# A minibinder against QueE

The starting design is a helical minibinder of 99 residues that rests against loops and helices of 7-carboxy-7-deazaguanine synthase (QueE) from Hyperthermus butylicus. Every structure and effect described here is computed, not measured.

Target sequence: MSRSARRKTSALNTVLRVVEVFASIQGEGPFTGTYSVFVRLAGCNLRCPFCDTRYAWSLEAGKPLGVEELVEEIARYEPSLVVITGGEPLLQRHPLNSLVEGLESLGLRVQLETNGILPAPARDEQLWRVYHVVSPKDVPVRVPGAKLHPSWVDYARATGRAWFKFLVANEQHVREVAEYVAKLGIPRSRVYIMPLTPEKLDMKELLELHSRIASLAVKWRLNFSPRLHLLVQLP

Starting design: SEFLRLAKIYQRAAERALRKGDYEKAVYYLYLVAELALEKGDLELAIEYLEKAAEIAQRANLRELEARVYQLLARVYEALGDKEKAEEYRRKAEEIREG

Backbone model:
Amino acid sequence: MSRSARRKTSALNTVLRVVEVFASIQGEGPFTGTYSVFVRLAGCNLRCPFCDTRYAWSLEAGKPLGVEELVEEIARYEPSLVVITGGEPLLQRHPLNSLVEGLESLGLRVQLETNGILPAPARDEQLWRVYHVVSPKDVPVRVPGAKLHPSWVDYARATGRAWFKFLVANEQHVREVAEYVAKLGIPRSRVYIMPLTPEKLDMKELLELHSRIASLAVKWRLNFSPRLHLLVQLP
Amino acid sequence: SEFLRLAKIYQRAAERALRKGDYEKAVYYLYLVAELALEKGDLELAIEYLEKAAEIAQRANLRELEARVYQLLARVYEALGDKEKAEEYRRKAEEIREG
């Protein structure tokens, strides 16, 4: 048997640029309320004016960590979910696939957060098998250069492992989201609207914003995403 | 009213962003106040906040946001029935995106 027939996983020898690793509650989207470890990867292909994680924009903001070391660190938290976020995690796609391989070998459930500009996973990627929450930034918030890659709709349809989450501030935004997802053929059951939430709101302001957007979600028959971690004062 | 309370949330957020020198956030939040005003039909209030947003965007060289502010101003003036100003602001937005 030749040595070329043995596949040597690169997961143990690759490096990710990591801004932070921490435990918290997944406060947004379909997995809201889940005890999670967050892995924030450095680098972003957008400069959203409302971004509250600008410290992750530069690839240089991340420390280089070996994938094996990172898997061990994450596992010590005993998470119910590993949330990979950033910046834009798919900018580090190759080592990210290695991280996913390591986490899945331990039976850990993984969710990716992405702005959807880069293509959805191919069938031969480890990322194919994880959950994805895709947050397009072209509608309604209209960030320049933020066009959703059409493969995400195909991926969601083929796998059932992708959901679409939209920041909204008013009913016109919700109308635009409804029109956008209908045009793309995304079923309402896969769509979340979430309050576009400024930093440093007091609890009364935060609840009022949540109440308005939740009411619009009901009116428009869309799913509502809270920012639960803000409501309960967790990172 | 609920509209006024939501508008004040974004207005105060814009003020905080201005104090920190975060002009991108400030312009974006003022834009959101104007969208809420337009949704309620308060065209005069929408113009007030959009003109403030445009001034900040121009001085801070925020070209993409400036163009977006002009596009909304055009929509507000169209709703007001001022076709000349609506066309003027559409041209301003296009000039930024073409230049």

The binder's helix 1 lies along target Pro198, Glu205, Leu209 and Arg212. Helix 2 stretches from target Pro49 and Arg54 to target Asn170 and His173, while helix 4 meets the target loop around Arg142.

Residues belong to the binder unless marked as the target's. Each mutant is compared with the parent sequence, the best design so far.

## Outside the contact surface

Problem: A mutant changes leucine 4 to alanine and leucine 18 to lysine in helix 1, and glutamine 71 to glutamate in helix 4. None of the original residues steadily touches the target. Is binding lost?

Solution: No, it is predicted to be preserved, and the parent sequence stays. The replacements make no steady contact either, which may explain the tolerance.

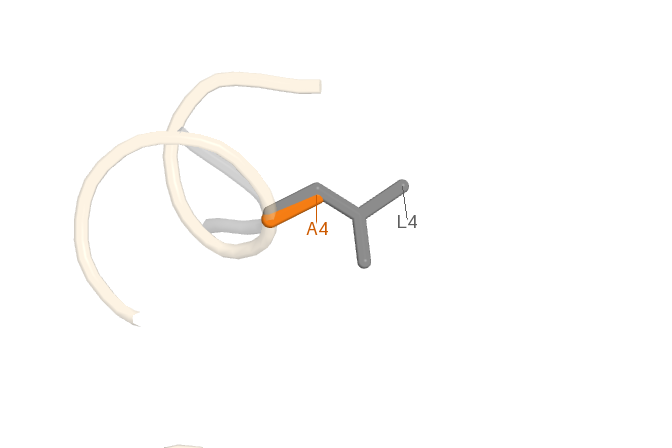
Leucine 4 to alanine, with no target residue near enough to draw; close-ups show old side chains in gray, new ones in orange and target residues in blue. In every panel, a dashed line is a polar contact in that particular model; the text follows the consensus of the predictions, so the two can differ.

Problem: Arginine 63 to glutamate accompanies glutamine 71 to glutamate, both at helix 4 positions off the interface. Does this mutant bind more or less avidly?

Solution: Slightly more avidly, the prediction suggests, and it becomes the parent sequence. Neither glutamate engages the target, so contacts do not explain the gain.

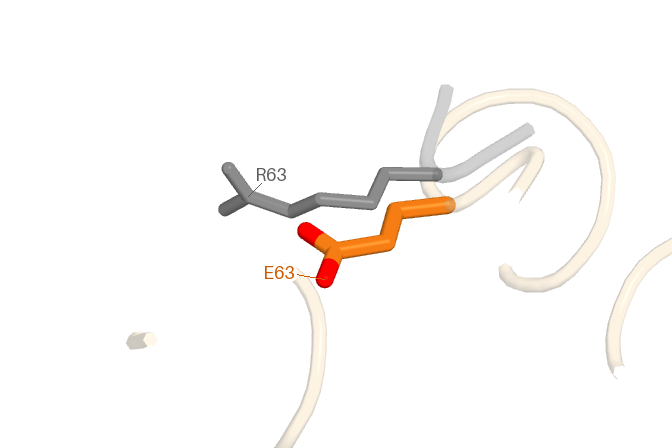
Arginine 63 to glutamate, with no target residue close enough to show.

## The Asn170 and Arg212 patches of the target, and the binder's periphery

Problem: Glu35 in helix 2 hydrogen-bonds to target Asn170 and His173. Does glutamate 35 to aspartate, with glutamate 63 to arginine off the interface, weaken or strengthen binding?

Solution: The pair weakens predicted binding and is dropped. Asp35 keeps both partners. Its shorter side chain may reach them less comfortably, though the reversal at 63 could also contribute.

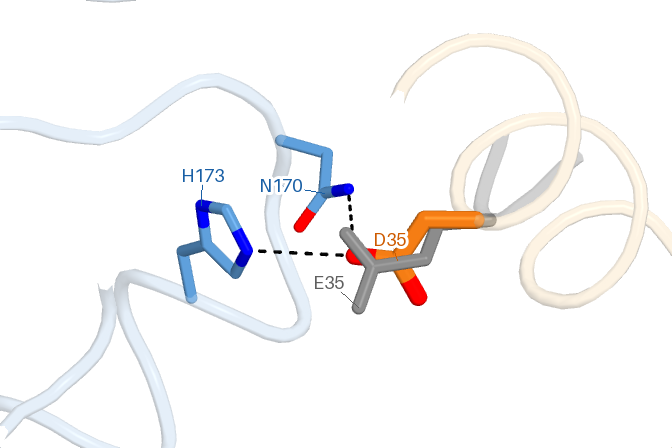
Glutamate 35 to aspartate, beside target Asn170 and His173.

Problem: Leu6 in helix 1 rests against target Leu209 and Arg212. Rank leucine 6 to methionine, plus glutamate 63 to arginine, against the parent sequence: which binds more strongly?

Solution: Neither; they are modelled as equivalent, and the parent stays. Met6 keeps those contacts and adds target Glu208, suggesting that either hydrophobic side chain fits.

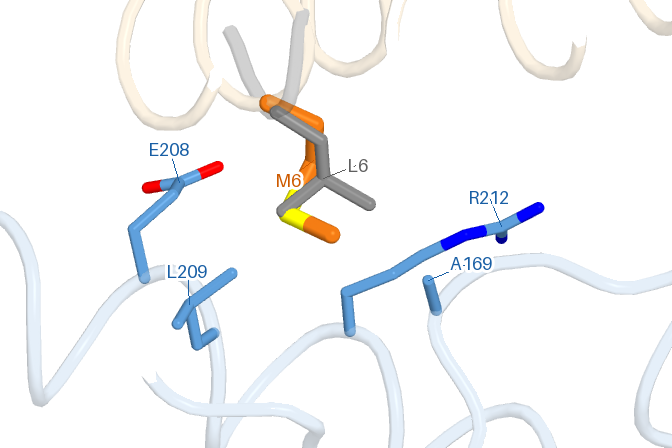
Leucine 6 to methionine, among target Ala169, Glu208, Leu209 and Arg212.

Problem: Phe3 in helix 1 has no lasting target contact. Is a mutant with phenylalanine 3 to tyrosine and glutamate 63 to arginine a stronger or weaker binder?

Solution: Neither; it is predicted to be about on par with the parent, which is retained. Tyr3's added hydroxyl finds no steady partner on the target.

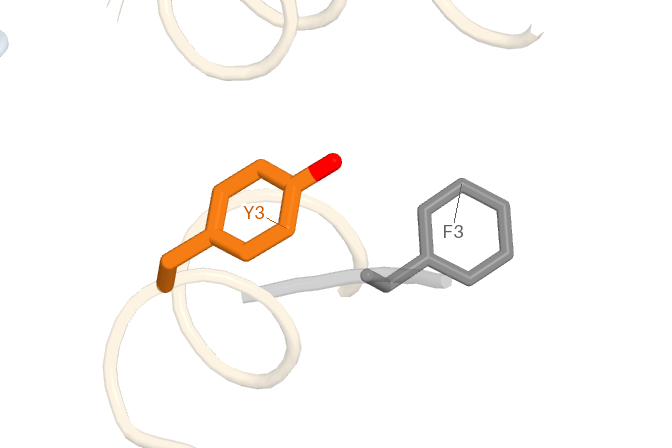
Phenylalanine 3 to tyrosine, with the old binder overlaid on the new pose and no target residue in range.

Problem: Glutamate 63 to arginine and arginine 75 to leucine replace helix 4 residues lacking steady target contacts. Is binding up, down or flat?

Solution: Slightly down in the prediction, so neither is kept. The new residues also lack target contacts, leaving the cause unclear.

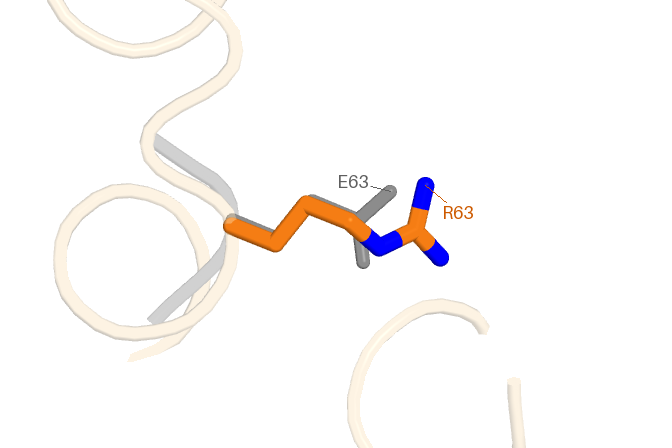
Glutamate 63 to arginine, with no target residue near enough to draw.

## Helix 2 and the target's Pro49 loop

Problem: Glu24 in helix 2 leans on target Pro49. Is binding lost with glutamate 24 to aspartate and glutamate 63 to arginine?

Solution: No, predicted binding improves, and both substitutions enter the parent sequence. Asp24 still touches target Pro49 and forms a salt bridge with target Arg54, which Asp22 releases. Arg63 has accompanied no earlier gain, so Asp24 is the likelier cause. Its shorter side chain may position the charge better, since Glu24 makes this bridge in the Met6 and Tyr3 mutants without improvement.

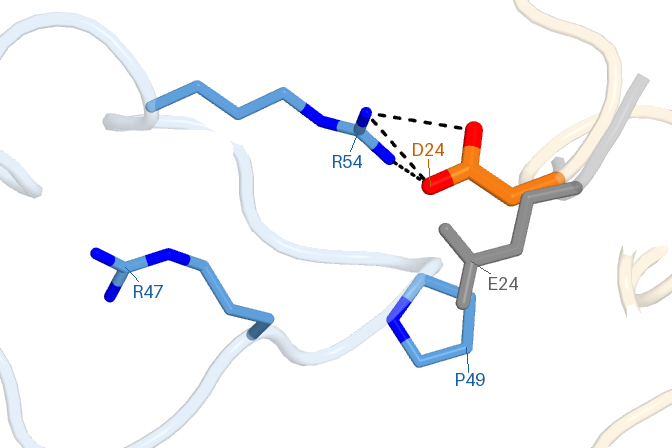
Glutamate 24 to aspartate, near target Arg47, Pro49 and Arg54.

Problem: Asp24 contacts target Pro49 and Arg54, and Glu64 in helix 4 touches target Pro144. After aspartate 24 to glutamate and glutamate 64 to tyrosine, does the mutant bind more or less avidly?

Solution: Less avidly, as modelled, and the parent stands. Tyr64 still meets target Pro144, but Glu24 lacks the salt bridge, a plausible contributor to the decline.

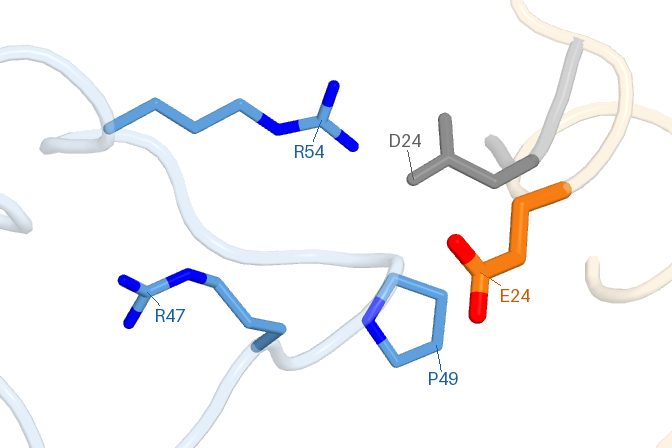
Aspartate 24 to glutamate, with target Arg47, Pro49 and Arg54.

Problem: Tyr29 in helix 2 lies against target Pro198. Does tyrosine 29 to phenylalanine, together with aspartate 24 to glutamate, weaken or strengthen binding?

Solution: The combination weakens computed binding and is set aside. Phe29 keeps the proline contact without a hydroxyl, while Glu24 again misses target Arg54. Their effects cannot be separated.

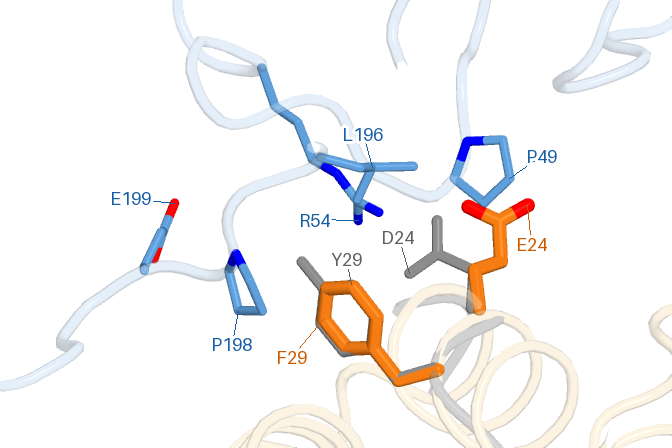
Aspartate 24 to glutamate and tyrosine 29 to phenylalanine, with target Pro49, Arg54 and Pro198 among the residues shown.

Problem: Tyr31 in helix 2 has no steady target partner. Rank tyrosine 31 to phenylalanine, plus aspartate 24 to glutamate, against the parent sequence: which binds more strongly?

Solution: The parent is predicted to, and it stays. Phe31 remains unengaged. Glu24 pairs with target Arg47 instead of Arg54, and Glu2 loses its salt bridge to target Arg212; either shift could matter.

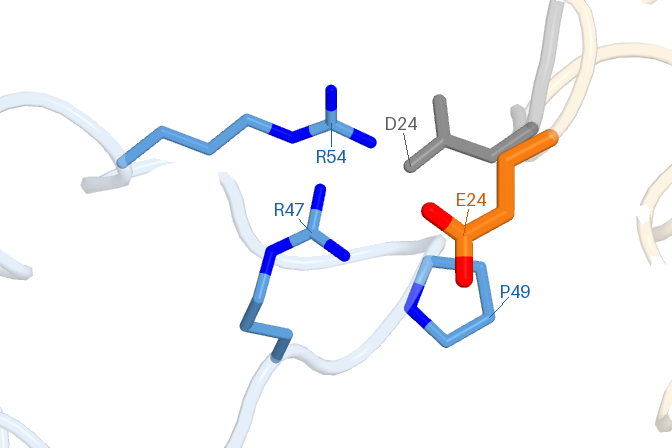
Aspartate 24 to glutamate, alongside target Arg47, Pro49 and Arg54.

Problem: Aspartate 24 to glutamate now comes with arginine 75 to lysine, at a position without steady target contact. Is this mutant a stronger or weaker binder?

Solution: Neither; computed binding is about level, and the parent is kept. Lys75 stays off the target. Here Glu24 does bridge to target Arg54, suggesting that glutamate can serve when this pairing survives.

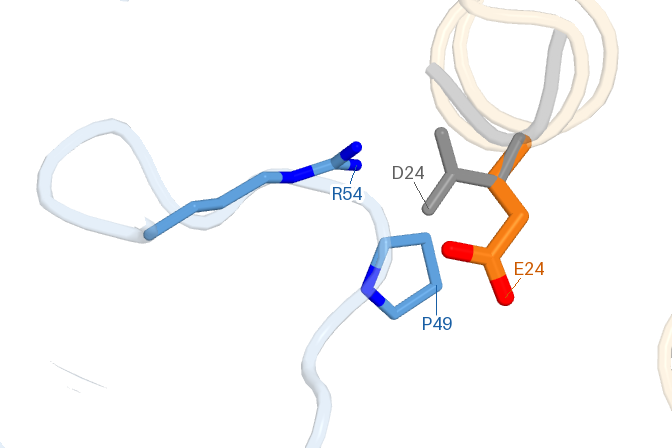
Aspartate 24 to glutamate, beside target Pro49 and Arg54.

## Helix 4 and the target loops facing it

Problem: Arg68 in helix 4 presses against target Arg142 and hydrogen-bonds to the backbone of target Val141 and Arg142. Leu18 is off the interface. After arginine 68 to leucine and leucine 18 to lysine, is binding up, down or flat?

Solution: Up, by prediction, and both are carried forward. Leu68 gives up the hydrogen bonds but stays against target Arg142. Removing a positive charge there may relieve repulsion, although Arg75 now sits near that same arginine. Lys18 makes no steady contact, but its contribution is not isolated.

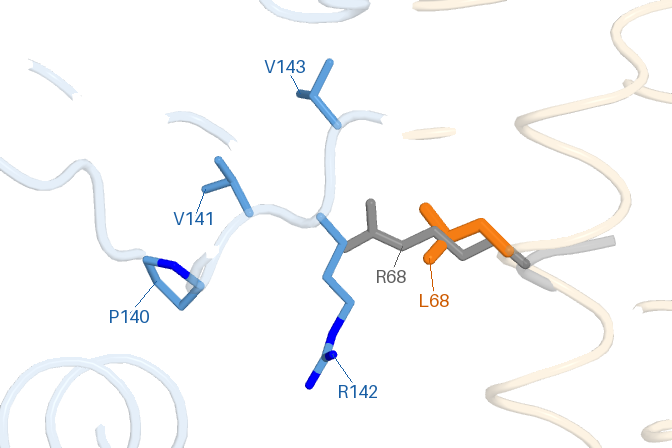
Arginine 68 to leucine, facing target Pro140, Val141, Arg142 and Val143.

Problem: Leu68 touches target Arg142, Asp24 pairs with target Arg54, and Lys18 has no target partner. Is binding lost with leucine 68 to tyrosine, aspartate 24 to glutamate and lysine 18 to leucine?

Solution: Yes, modelled binding declines, and the parent remains. Tyr68 retains contact with target Arg142 and hydrogen-bonds to its backbone. Glu24 loses the salt bridge and only grazes target Arg47 and Pro49, which probably contributes.

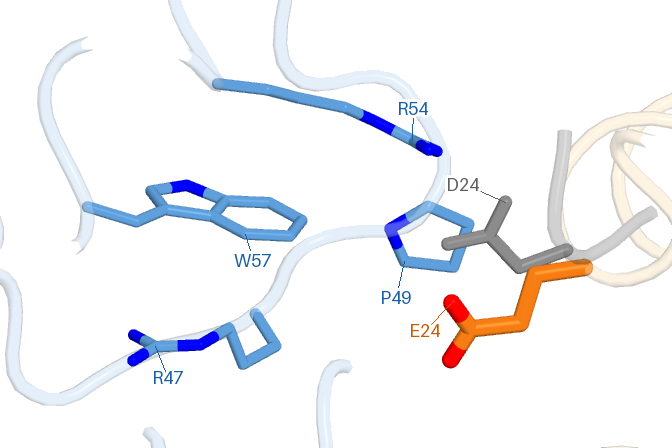
Aspartate 24 to glutamate, amid target Arg47, Pro49, Arg54 and Trp57.

Problem: Leu65 in helix 4 rests on target Pro49, whereas Glu71 and helix 2's Leu38 lack steady contacts. After leucine 38 to glutamate, leucine 65 to methionine and glutamate 71 to aspartate, is binding more or less avid?

Solution: Apparently neither; predicted binding looks unchanged, and the parent stays. Met65 seems an adequate hydrophobic replacement against target Pro49. Glu38 merely brushes target Gln172, and Asp71 finds no target partner.

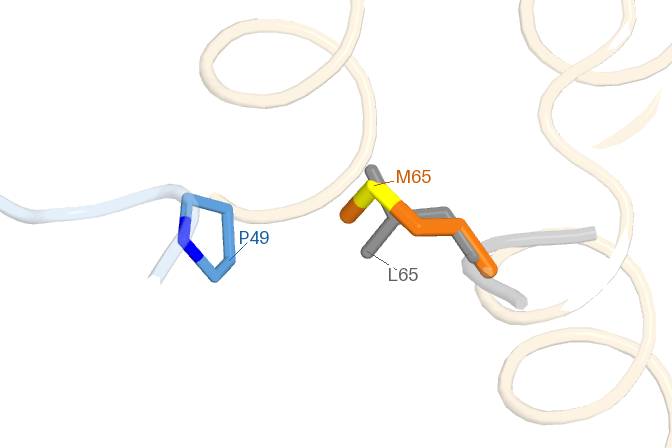
Leucine 65 to methionine, against target Pro49.

## The whole interface

The best design carries leucine 18 to lysine, glutamate 24 to aspartate, arginine 68 to leucine and glutamine 71 to glutamate. It is predicted to bind far better than the start, with a confidently modelled interface.

Final design: SEFLRLAKIYQRAAERAKRKGDYDKAVYYLYLVAELALEKGDLELAIEYLEKAAEIAQRANLRELEALVYELLARVYEALGDKEKAEEYRRKAEEIREG

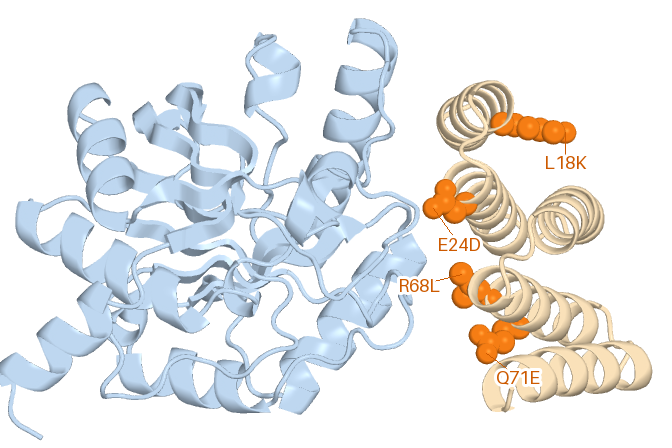
The final complex, with the target pale blue, the binder pale orange and side chains that differ from the start as orange spheres.

The predictions favor a short acid at position 24 facing target Arg54, and leucine at 68 against target Arg142. They also favor glutamate at 35 for reaching target Asn170 and His173, and accept leucine or methionine at 6 and 65. All these preferences are inferred from combined substitutions.

Elsewhere, Ile9, Tyr10, Tyr28, Tyr29 and Leu32 supply hydrophobic and aromatic packing. Glu2, Arg5 and Arg12 complement the charges of target Arg212, Glu208 and Glu205, respectively.

The predictions lean against shortening the acid at 35, placing a positive charge at 68, or breaking the pairing between position 24 and target Arg54.